# Reshaping a nanobody against a Bacteroidota transposase

The starting design is a 117-residue nanobody (VHH) directed at a Bacteroidota protein annotated as "transposase and inactivated derivatives", possibly a single domain of it.

Target sequence: MAYNKKGYYKRAKALQELTARYYEPERHDRCYKWVWRKYVYPQFGICYHSYLRYLHTAVPGEAL

Starting nanobody: DVQLVESGGGVVQPGGSLRLSCVASGYTSSIIWMGWYRQAPGKEREKVAHIKLGGETGYADSAKGRFTISRDESKNTVYLQMNSLRPEDTAAYYCRADSFSYPPGYWGQGTLVTVSS

Co-folded model of the target and the binder:
């Protein structure tokens, strides 16, 4: 199930990696909202608030 | 408390070199993007170089071939090696580092670079 702890951290890691790939500061076409609208929402179907929650998640065993 | 501290600025002659350093502290998550910006008097701030968590770098056209951005093993310190300096490189240089936290990014207070002809 996508909602167990392991599944939750797997999604958080995927979203963090995707975000790290495309994010740039000071550009409206690379901000977190833009990354969410262009890449996250079409693929994961989650709202922006949930996306930010995944970004803020400390993923076990990651240097991130 | 998040803090970015730049150092290494100064006065040099054209053709000279400087190495800027920026030490980040107080971030609660990994820093995924670090960069150097500069602002000359009467001009808009511009990105000079950046480095991403995975090591990808990018440079402004004005910096290519002369400036090198690098990051230490801790990932909390970024450097800008500036070679073949020209008078038009004179500016305040600012470090920026971004993480997944809110707010995502912070600015340093800047370090002055003066290249006198």
């Amino acid at each position: 199930m996508a909602y167990n702890k392991k599944g939750y951290y797997k999604r958080a890691k995927a979203l963090q990696e995707l975000t790290a790939r495309y994010y740039e500061p000071e550009r409206h076409d690379r901000c977190y909202k833009w990354v969410w609208r262009k890449y996250v929402y079409p693929q994961f179907g989650i709202c922006y608030h949930s996306y930010l929650r995944y970004l803020h998640t400390a993923v076990p065993g990651e240097a991130l | 408390d998040v803090q970015l501290v730049e150092s290494g600025g100064g006065v040099v002659q054209p053709g000279g070199s400087l190495r800027l350093s920026c030490v980040a502290s107080g971030y609660t998550s990994s820093i995924i993007w670090m960069g150097w910006y500069r602002q000359a008097p009467g001009k808009e701030r511009e990105k000079v170089a950046h480095i991403k968590l995975g090591g990808e770098t990018g440079y402004a056209d004005s910096a290519k071939g002369r400036f090198t951005i690098s990051r230490d093993e801790s990932k909390n310190t970024v450097y800008l090696q500036m070679n073949s300096l020209r008078p038009e490189d004179t500016a305040a240089y600012y470090c920026r580092a971004d993480s997944f936290s809110y707010p995502p990014g912070y600015w340093g207070q800047g370090t002055l670079v003066t290249v006198s002809s």

Residues are numbered sequentially along each chain, without an antibody numbering scheme. All structures and outcomes here come from computation, and no affinity has been measured.

The nanobody sits across a target helix and the loop that follows it. In CDR1, I32 rests against target A20 and Y23, and W33 covers target E24 and P25. In CDR3, D98 hydrogen-bonds to target Y23, while F100 lies against target Q16, T19 and L55. The binder's R45 and R96 form salt bridges with target E26, and its K47 pairs with target E24. Binder S30 and L53 reach the end of the target chain at L64.

## 1. P103->E

The CDR3 swap P103->E is predicted to impair binding. Neither side chain touches the target steadily, yet binder K47 loses its salt bridge to target E24, and binder P104 leaves target Y32. Proline restricts the backbone, so replacing it may change how the loop sits. The starting design remains the running best.

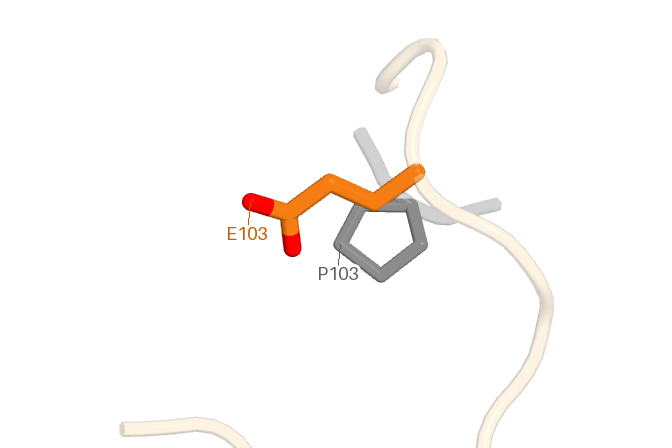
The P103->E site, with the old side chain in gray and the new one in orange; target residues, blue in these close-ups, are too distant to appear. These views use one predicted model apiece and draw its polar contacts as dashes; the text counts only contacts that most of the models share.

## 2. L53->Y and S101->R

With L53->Y in CDR2 and S101->R in CDR3, the modelled interaction gets weaker. Y53 meets target L64 as the leucine did, and R101 rests against target H56, which the serine only grazed. Elsewhere, binder K47 loses its salt bridge to target E24, and binder W107 leaves target E26. These losses may outweigh the added contact, and the pair is set aside.

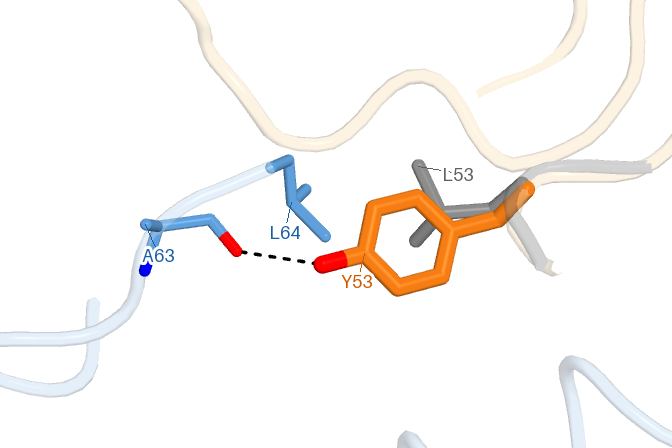
The L53->Y swap beside target A63 and L64.

## 3. I32->F and P103->E

Combining I32->F in CDR1 with P103->E leaves predicted binding about the same. F32 occupies the isoleucine's place on target A20 and Y23. E103 now hydrogen-bonds to target Y32 and H56, but binder D98 loses its bond to target Y23. Since P103->E alone is unfavorable, the phenylalanine appears to compensate for it. The running best does not change.

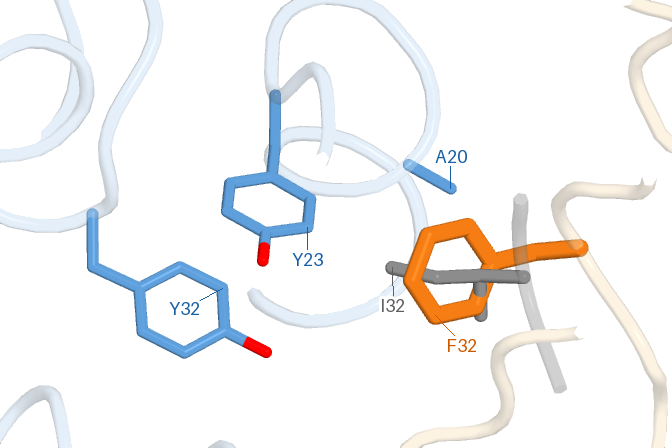
The I32->F swap with target A20, Y23 and Y32.

## 4. I31->F, L53->Y and S101->R

The mutant carrying I31->F in CDR1, L53->Y and S101->R is expected to be a stronger binder. Y53 stays on target L64, R101 reaches target A58, and binder S30 forms a backbone-to-backbone hydrogen bond with target A63.

Only I31->F separates this mutant from mutant 2, so it makes the difference in this combination. Because F31 has no steady target contact, it probably acts indirectly, perhaps by repositioning CDR1. All three swaps enter the running best.

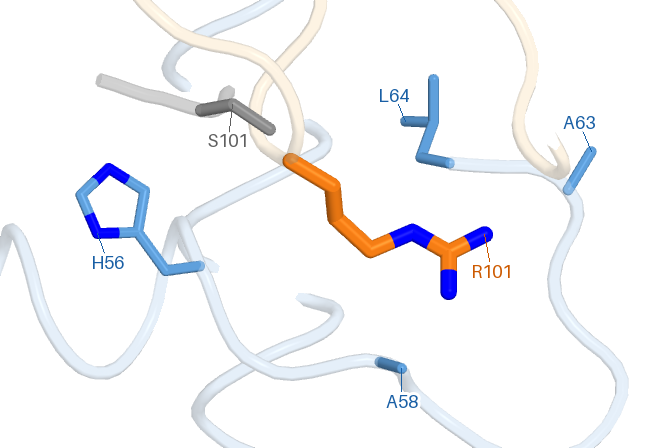
The S101->R swap with target H56, A58, A63 and L64.

## 5. I32->F and M34->Q

Making I32->F and M34->Q together in CDR1 is predicted to improve binding. F32 again lies on target A20 and Y23, where a broad ring plausibly covers the small alanine and neighboring tyrosine better than isoleucine does. Position 34 has no steady target contact before or after. Mutant 3 also points toward the phenylalanine, though a contribution from Q34 cannot be excluded. Both swaps are carried forward.

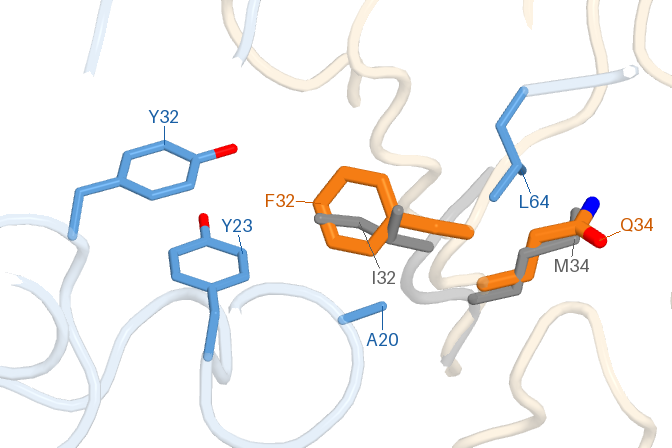
The I32->F and M34->Q swaps, with target A20, Y23, Y32 and L64.

## 6. F31->I, Y53->L and R101->S

Restoring three starting residues with F31->I, Y53->L and R101->S weakens the modelled interaction. In the running best, F31 brushes target L64, Y53 touches target A63 and L64, and R101 lies along target A58 while hydrogen-bonding to the L64 backbone. None of the smaller replacements keeps a steady contact. The larger residues seem to hold the end of the target chain as a group, and they stay.

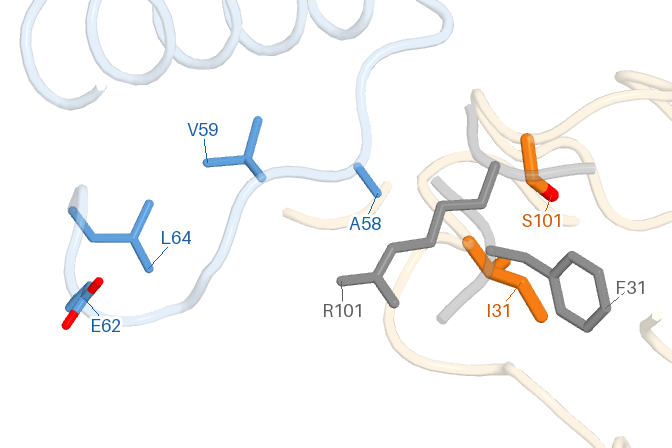
The R101->S and F31->I swaps, with target A58, V59, E62 and L64.

## 7. S30->L

In CDR1, S30->L is predicted to be damaging. The leucine keeps the backbone bond to target A63 and adds contact with target E62 and L64. Across the interface, however, binder R45 and K47 lose their salt bridges to target E26 and E24, although binder K52 gains one to E24. Extra bulk at this edge may nudge the whole nanobody, so serine is retained.

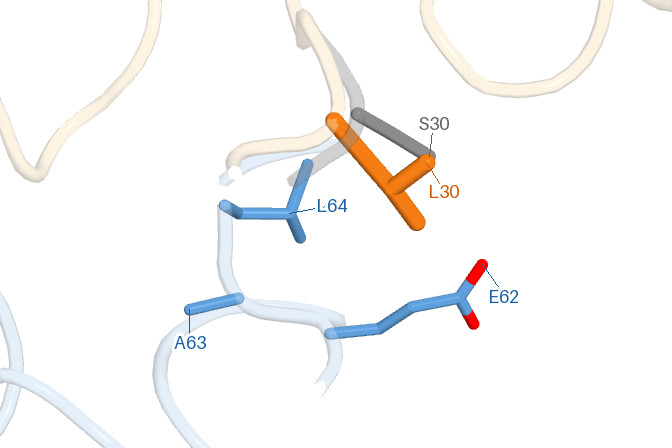
The S30->L swap near target E62, A63 and L64, with the old binder laid onto the new pose.

## 8. K52->I and G58->E

Two CDR2 swaps, K52->I and G58->E, are together predicted to be advantageous. I52 trades the lysine's hydrogen bonds to the backbone of target A20 and R21 for nonpolar contact with A20. Position 58 makes no steady contact in either form. Nearby, binder W33 gains a hydrogen bond to the backbone of target Y23, and binder F32 reaches target Y32.

A compact, uncharged side chain may let the aromatic residues settle closer, although the two swaps are not tested separately. This mutant becomes the running best.

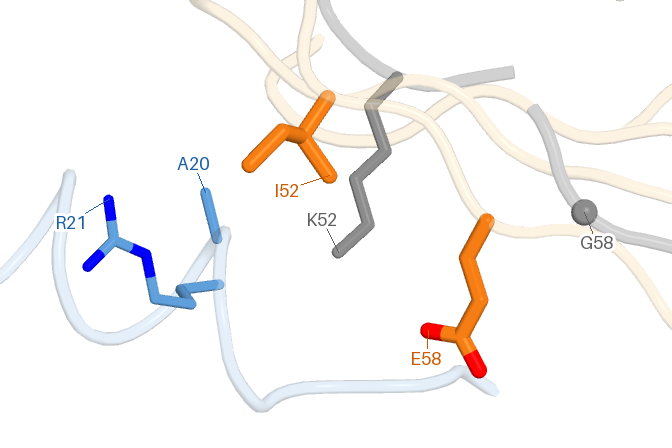
The K52->I and G58->E swaps, with target A20 and R21.

## 9. F32->L and R101->F

The pair F32->L and R101->F is predicted to impair binding severely. L32 still touches target A20, Y23 and Y32 and adds T19, while F101 meets target H56 in place of A58. The pose shifts, breaking the bonds from binder S30 to target A63 and from binder W33 to target Y23. Keeping local nonpolar contacts does not guarantee the same overall fit. Either swap could be responsible, and neither is kept.

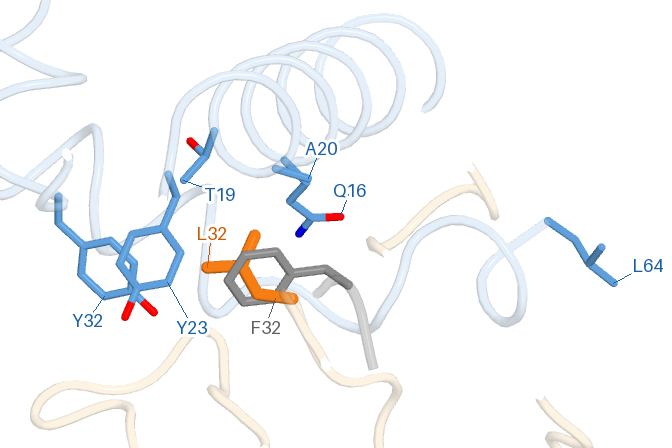
The F32->L swap among target Q16, T19, A20, Y23, Y32 and L64.

## 10. F32->Y, W33->Y and R101->P

With F32->Y, W33->Y and R101->P, the modelled interaction gets much weaker. The binder's new Y32 hydrogen-bonds to the target's Y32, and P101 touches target H56, T57 and A58. Binder Y33 still covers target E24 and P25 but loses the tryptophan's contact with Y23, including the backbone bond. Binder K47 also comes close to target R27, a like charge.

Tyrosine's smaller ring and differently placed donor may be a poor substitute for the indole, but the cost cannot be assigned to one swap. The running best stands.

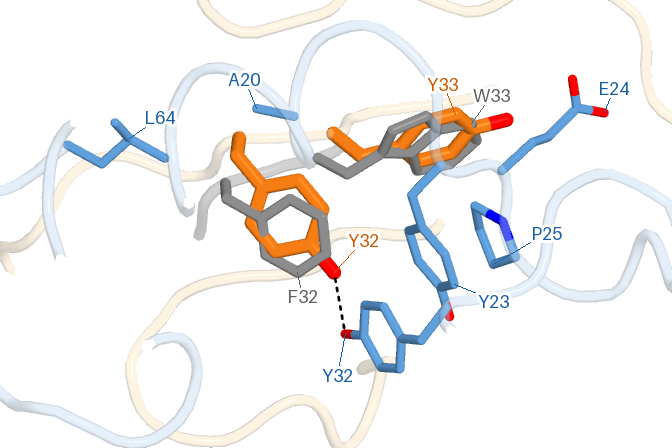
The F32->Y and W33->Y swaps, with target A20, Y23, E24, P25 and Y32.

## 11. D98->H and R101->Y

A much weaker binder is expected from the CDR3 swaps D98->H and R101->Y. H98 preserves the aspartate's hydrogen bond to target Y23 and its contact with P25, and Y101 spreads over target H56, T57 and A58. The local contacts therefore explain little. The bonds from binder S30 to target A63 and binder W33 to target Y23 disappear, suggesting that the new rings disturb how CDR1 sits. Both swaps are dropped.

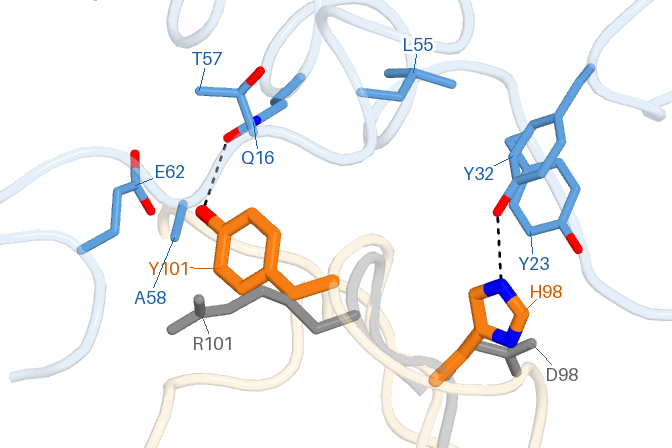
The R101->Y and D98->H swaps, with target Y23, Y32, L55, T57 and A58.

## 12. F32->R, I52->Y and D98->Y

Changing all three CDRs through F32->R, I52->Y and D98->Y is predicted to be highly damaging. No reliable pose emerges, so the new contacts are unknown. The original residues all meet target A20 or Y23, and a buried charge or two added rings could plausibly disrupt that close fit. The running best is unchanged.

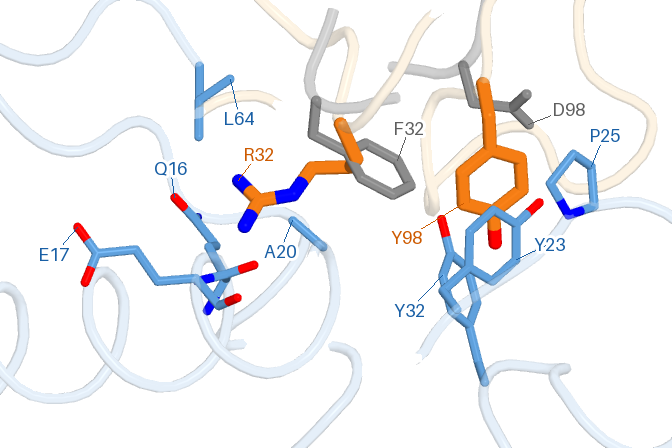
The F32->R and D98->Y swaps near target A20, Y23, P25 and Y32, with the mutant laid onto the earlier design's pose.

## 13. S30->M and R96->K

Predicted binding falls sharply with S30->M in CDR1 and R96->K in CDR3. The model cannot place this mutant with confidence. Methionine adds bulk beside target A63, as leucine did in mutant 7. Lysine keeps the charge that pairs with target E26 but lacks arginine's flat, branched tip, which may matter beside target P25. Either explanation is tentative, and neither swap is adopted.

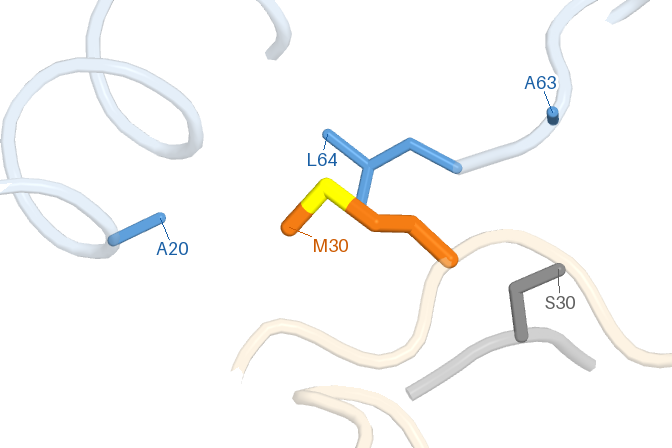
The S30->M swap with target A20, A63 and L64.

## 14. F32->L, Q34->V and R101->S

The mutant with F32->L, Q34->V and R101->S is expected to bind far more weakly. L32 leaves target A20, Y23 and Y32 for Q16. S101 gives up target A58 and hydrogen-bonds to Q16 and the T57 backbone, while V34 has no steady contact. Binder R96 also loses its salt bridge to target E26. The new polar bonds apparently cannot repay these losses, and the running best is retained.

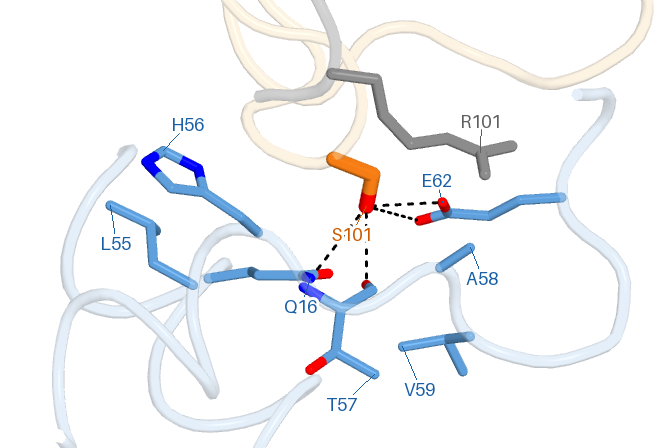
The R101->S swap with target Q16, H56, T57 and A58.

## 15. G54->I

The single CDR2 swap G54->I strengthens the modelled interaction. Glycine has no steady contact, and the isoleucine only skims target R21. Its neighbors gain more: binder I52 reaches R21, and binder Y53 settles against target E17, hydrogen-bonding to its backbone. The branched residue may steer CDR2 toward the helix. The backbone bond between binder S30 and target A63 is lost, so it appears dispensable. I54 joins the running best.

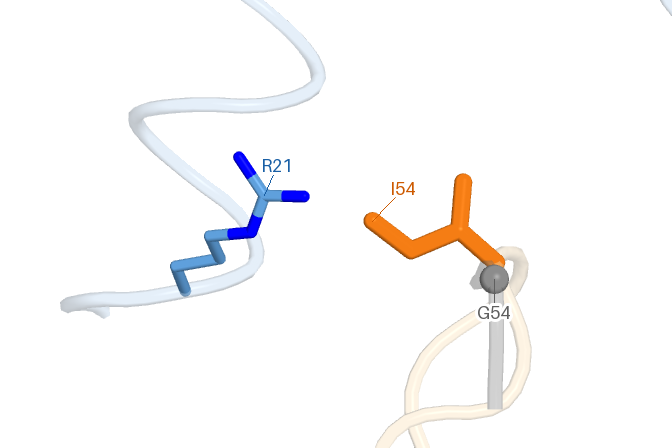
The G54->I swap beside target R21.

## 16. E56->W

Also in CDR2, E56->W is predicted to impair binding. Tryptophan still lies against target R21 but cannot form the glutamate's salt bridge. Binder I52 loses contact with R21, and binder Y53 and R101 lose their bonds to the backbone of target E17 and L64, respectively. The charge pair probably helps hold CDR2 against the helix, and glutamate stays.

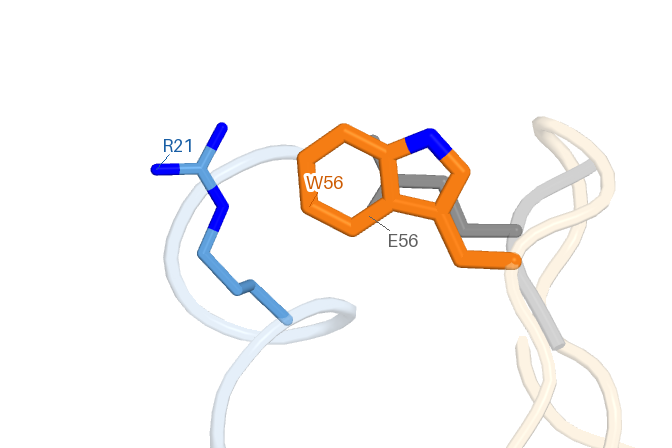
The E56->W swap beside target R21.

## 17. F32->L, D98->Y and R101->Y

Together, F32->L, D98->Y and R101->Y make the modelled interaction far weaker. The mutant has no dependable pose from which to read contacts. It replaces the ring on target A20 and Y23, the aspartate bonded to Y23, and the arginine bonded to the L64 backbone. Disturbing all three anchors is a plausible cause, though their shares are unknown. These swaps are discarded.

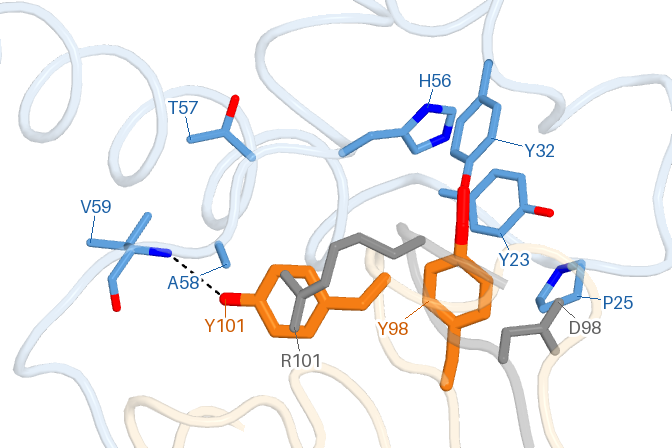
The R101->Y and D98->Y swaps, with target Y23, P25, Y32, H56 and A58.

## What the predictions favor

The best design overall is mutant 15, which carries I31->F, I32->F, M34->Q, K52->I, L53->Y, G54->I, G58->E and S101->R. It has a confidently modelled interface and is predicted to bind far more strongly than the starting design.

Final nanobody: DVQLVESGGGVVQPGGSLRLSCVASGYTSSFFWQGWYRQAPGKEREKVAHIIYIGETEYADSAKGRFTISRDESKNTVYLQMNSLRPEDTAAYYCRADSFRYPPGYWGQGTLVTVSS

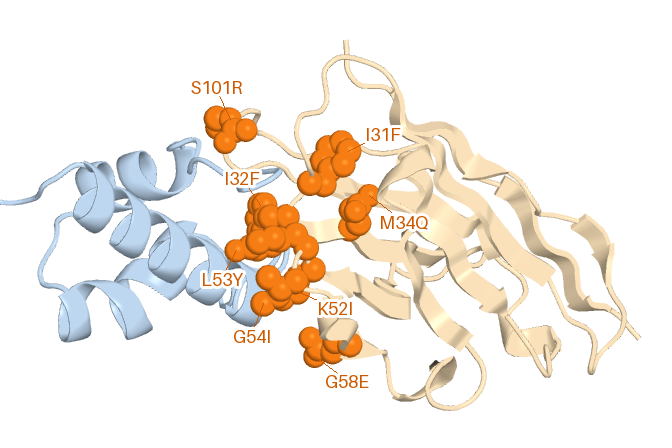
The final complex, with the target in pale blue, the binder in pale orange and the side chains that differ from the start as orange spheres.

Around target A20, Y23, P25 and Y32, the predictions favor aromatic cover from binder F32 and W33, with a small hydrogen-bonding partner at D98. Binder F100 spans target Q16, T19, Y32, L55 and L64 in the final model, although it is never varied.

Along the target helix, they favor compact nonpolar residues at binder 52 and 54 and a tyrosine at 53 that reaches target E17. Charges are complementary: binder E56 faces target R21, K47 faces E24, and R45 and R96 face E26. Near the end of the target chain, the long R101 of the binder reaches target H56, A58 and L64, apparently helped indirectly by binder F31.

The predictions argue against enlarging binder S30, exchanging P103 for glutamate on its own, or trading the charge of E56 for bulk. Every mutant that replaces binder F32, W33, R96, D98 or R101 also fares worse, but always with several swaps at once, so these five are best kept without assuming that each is essential.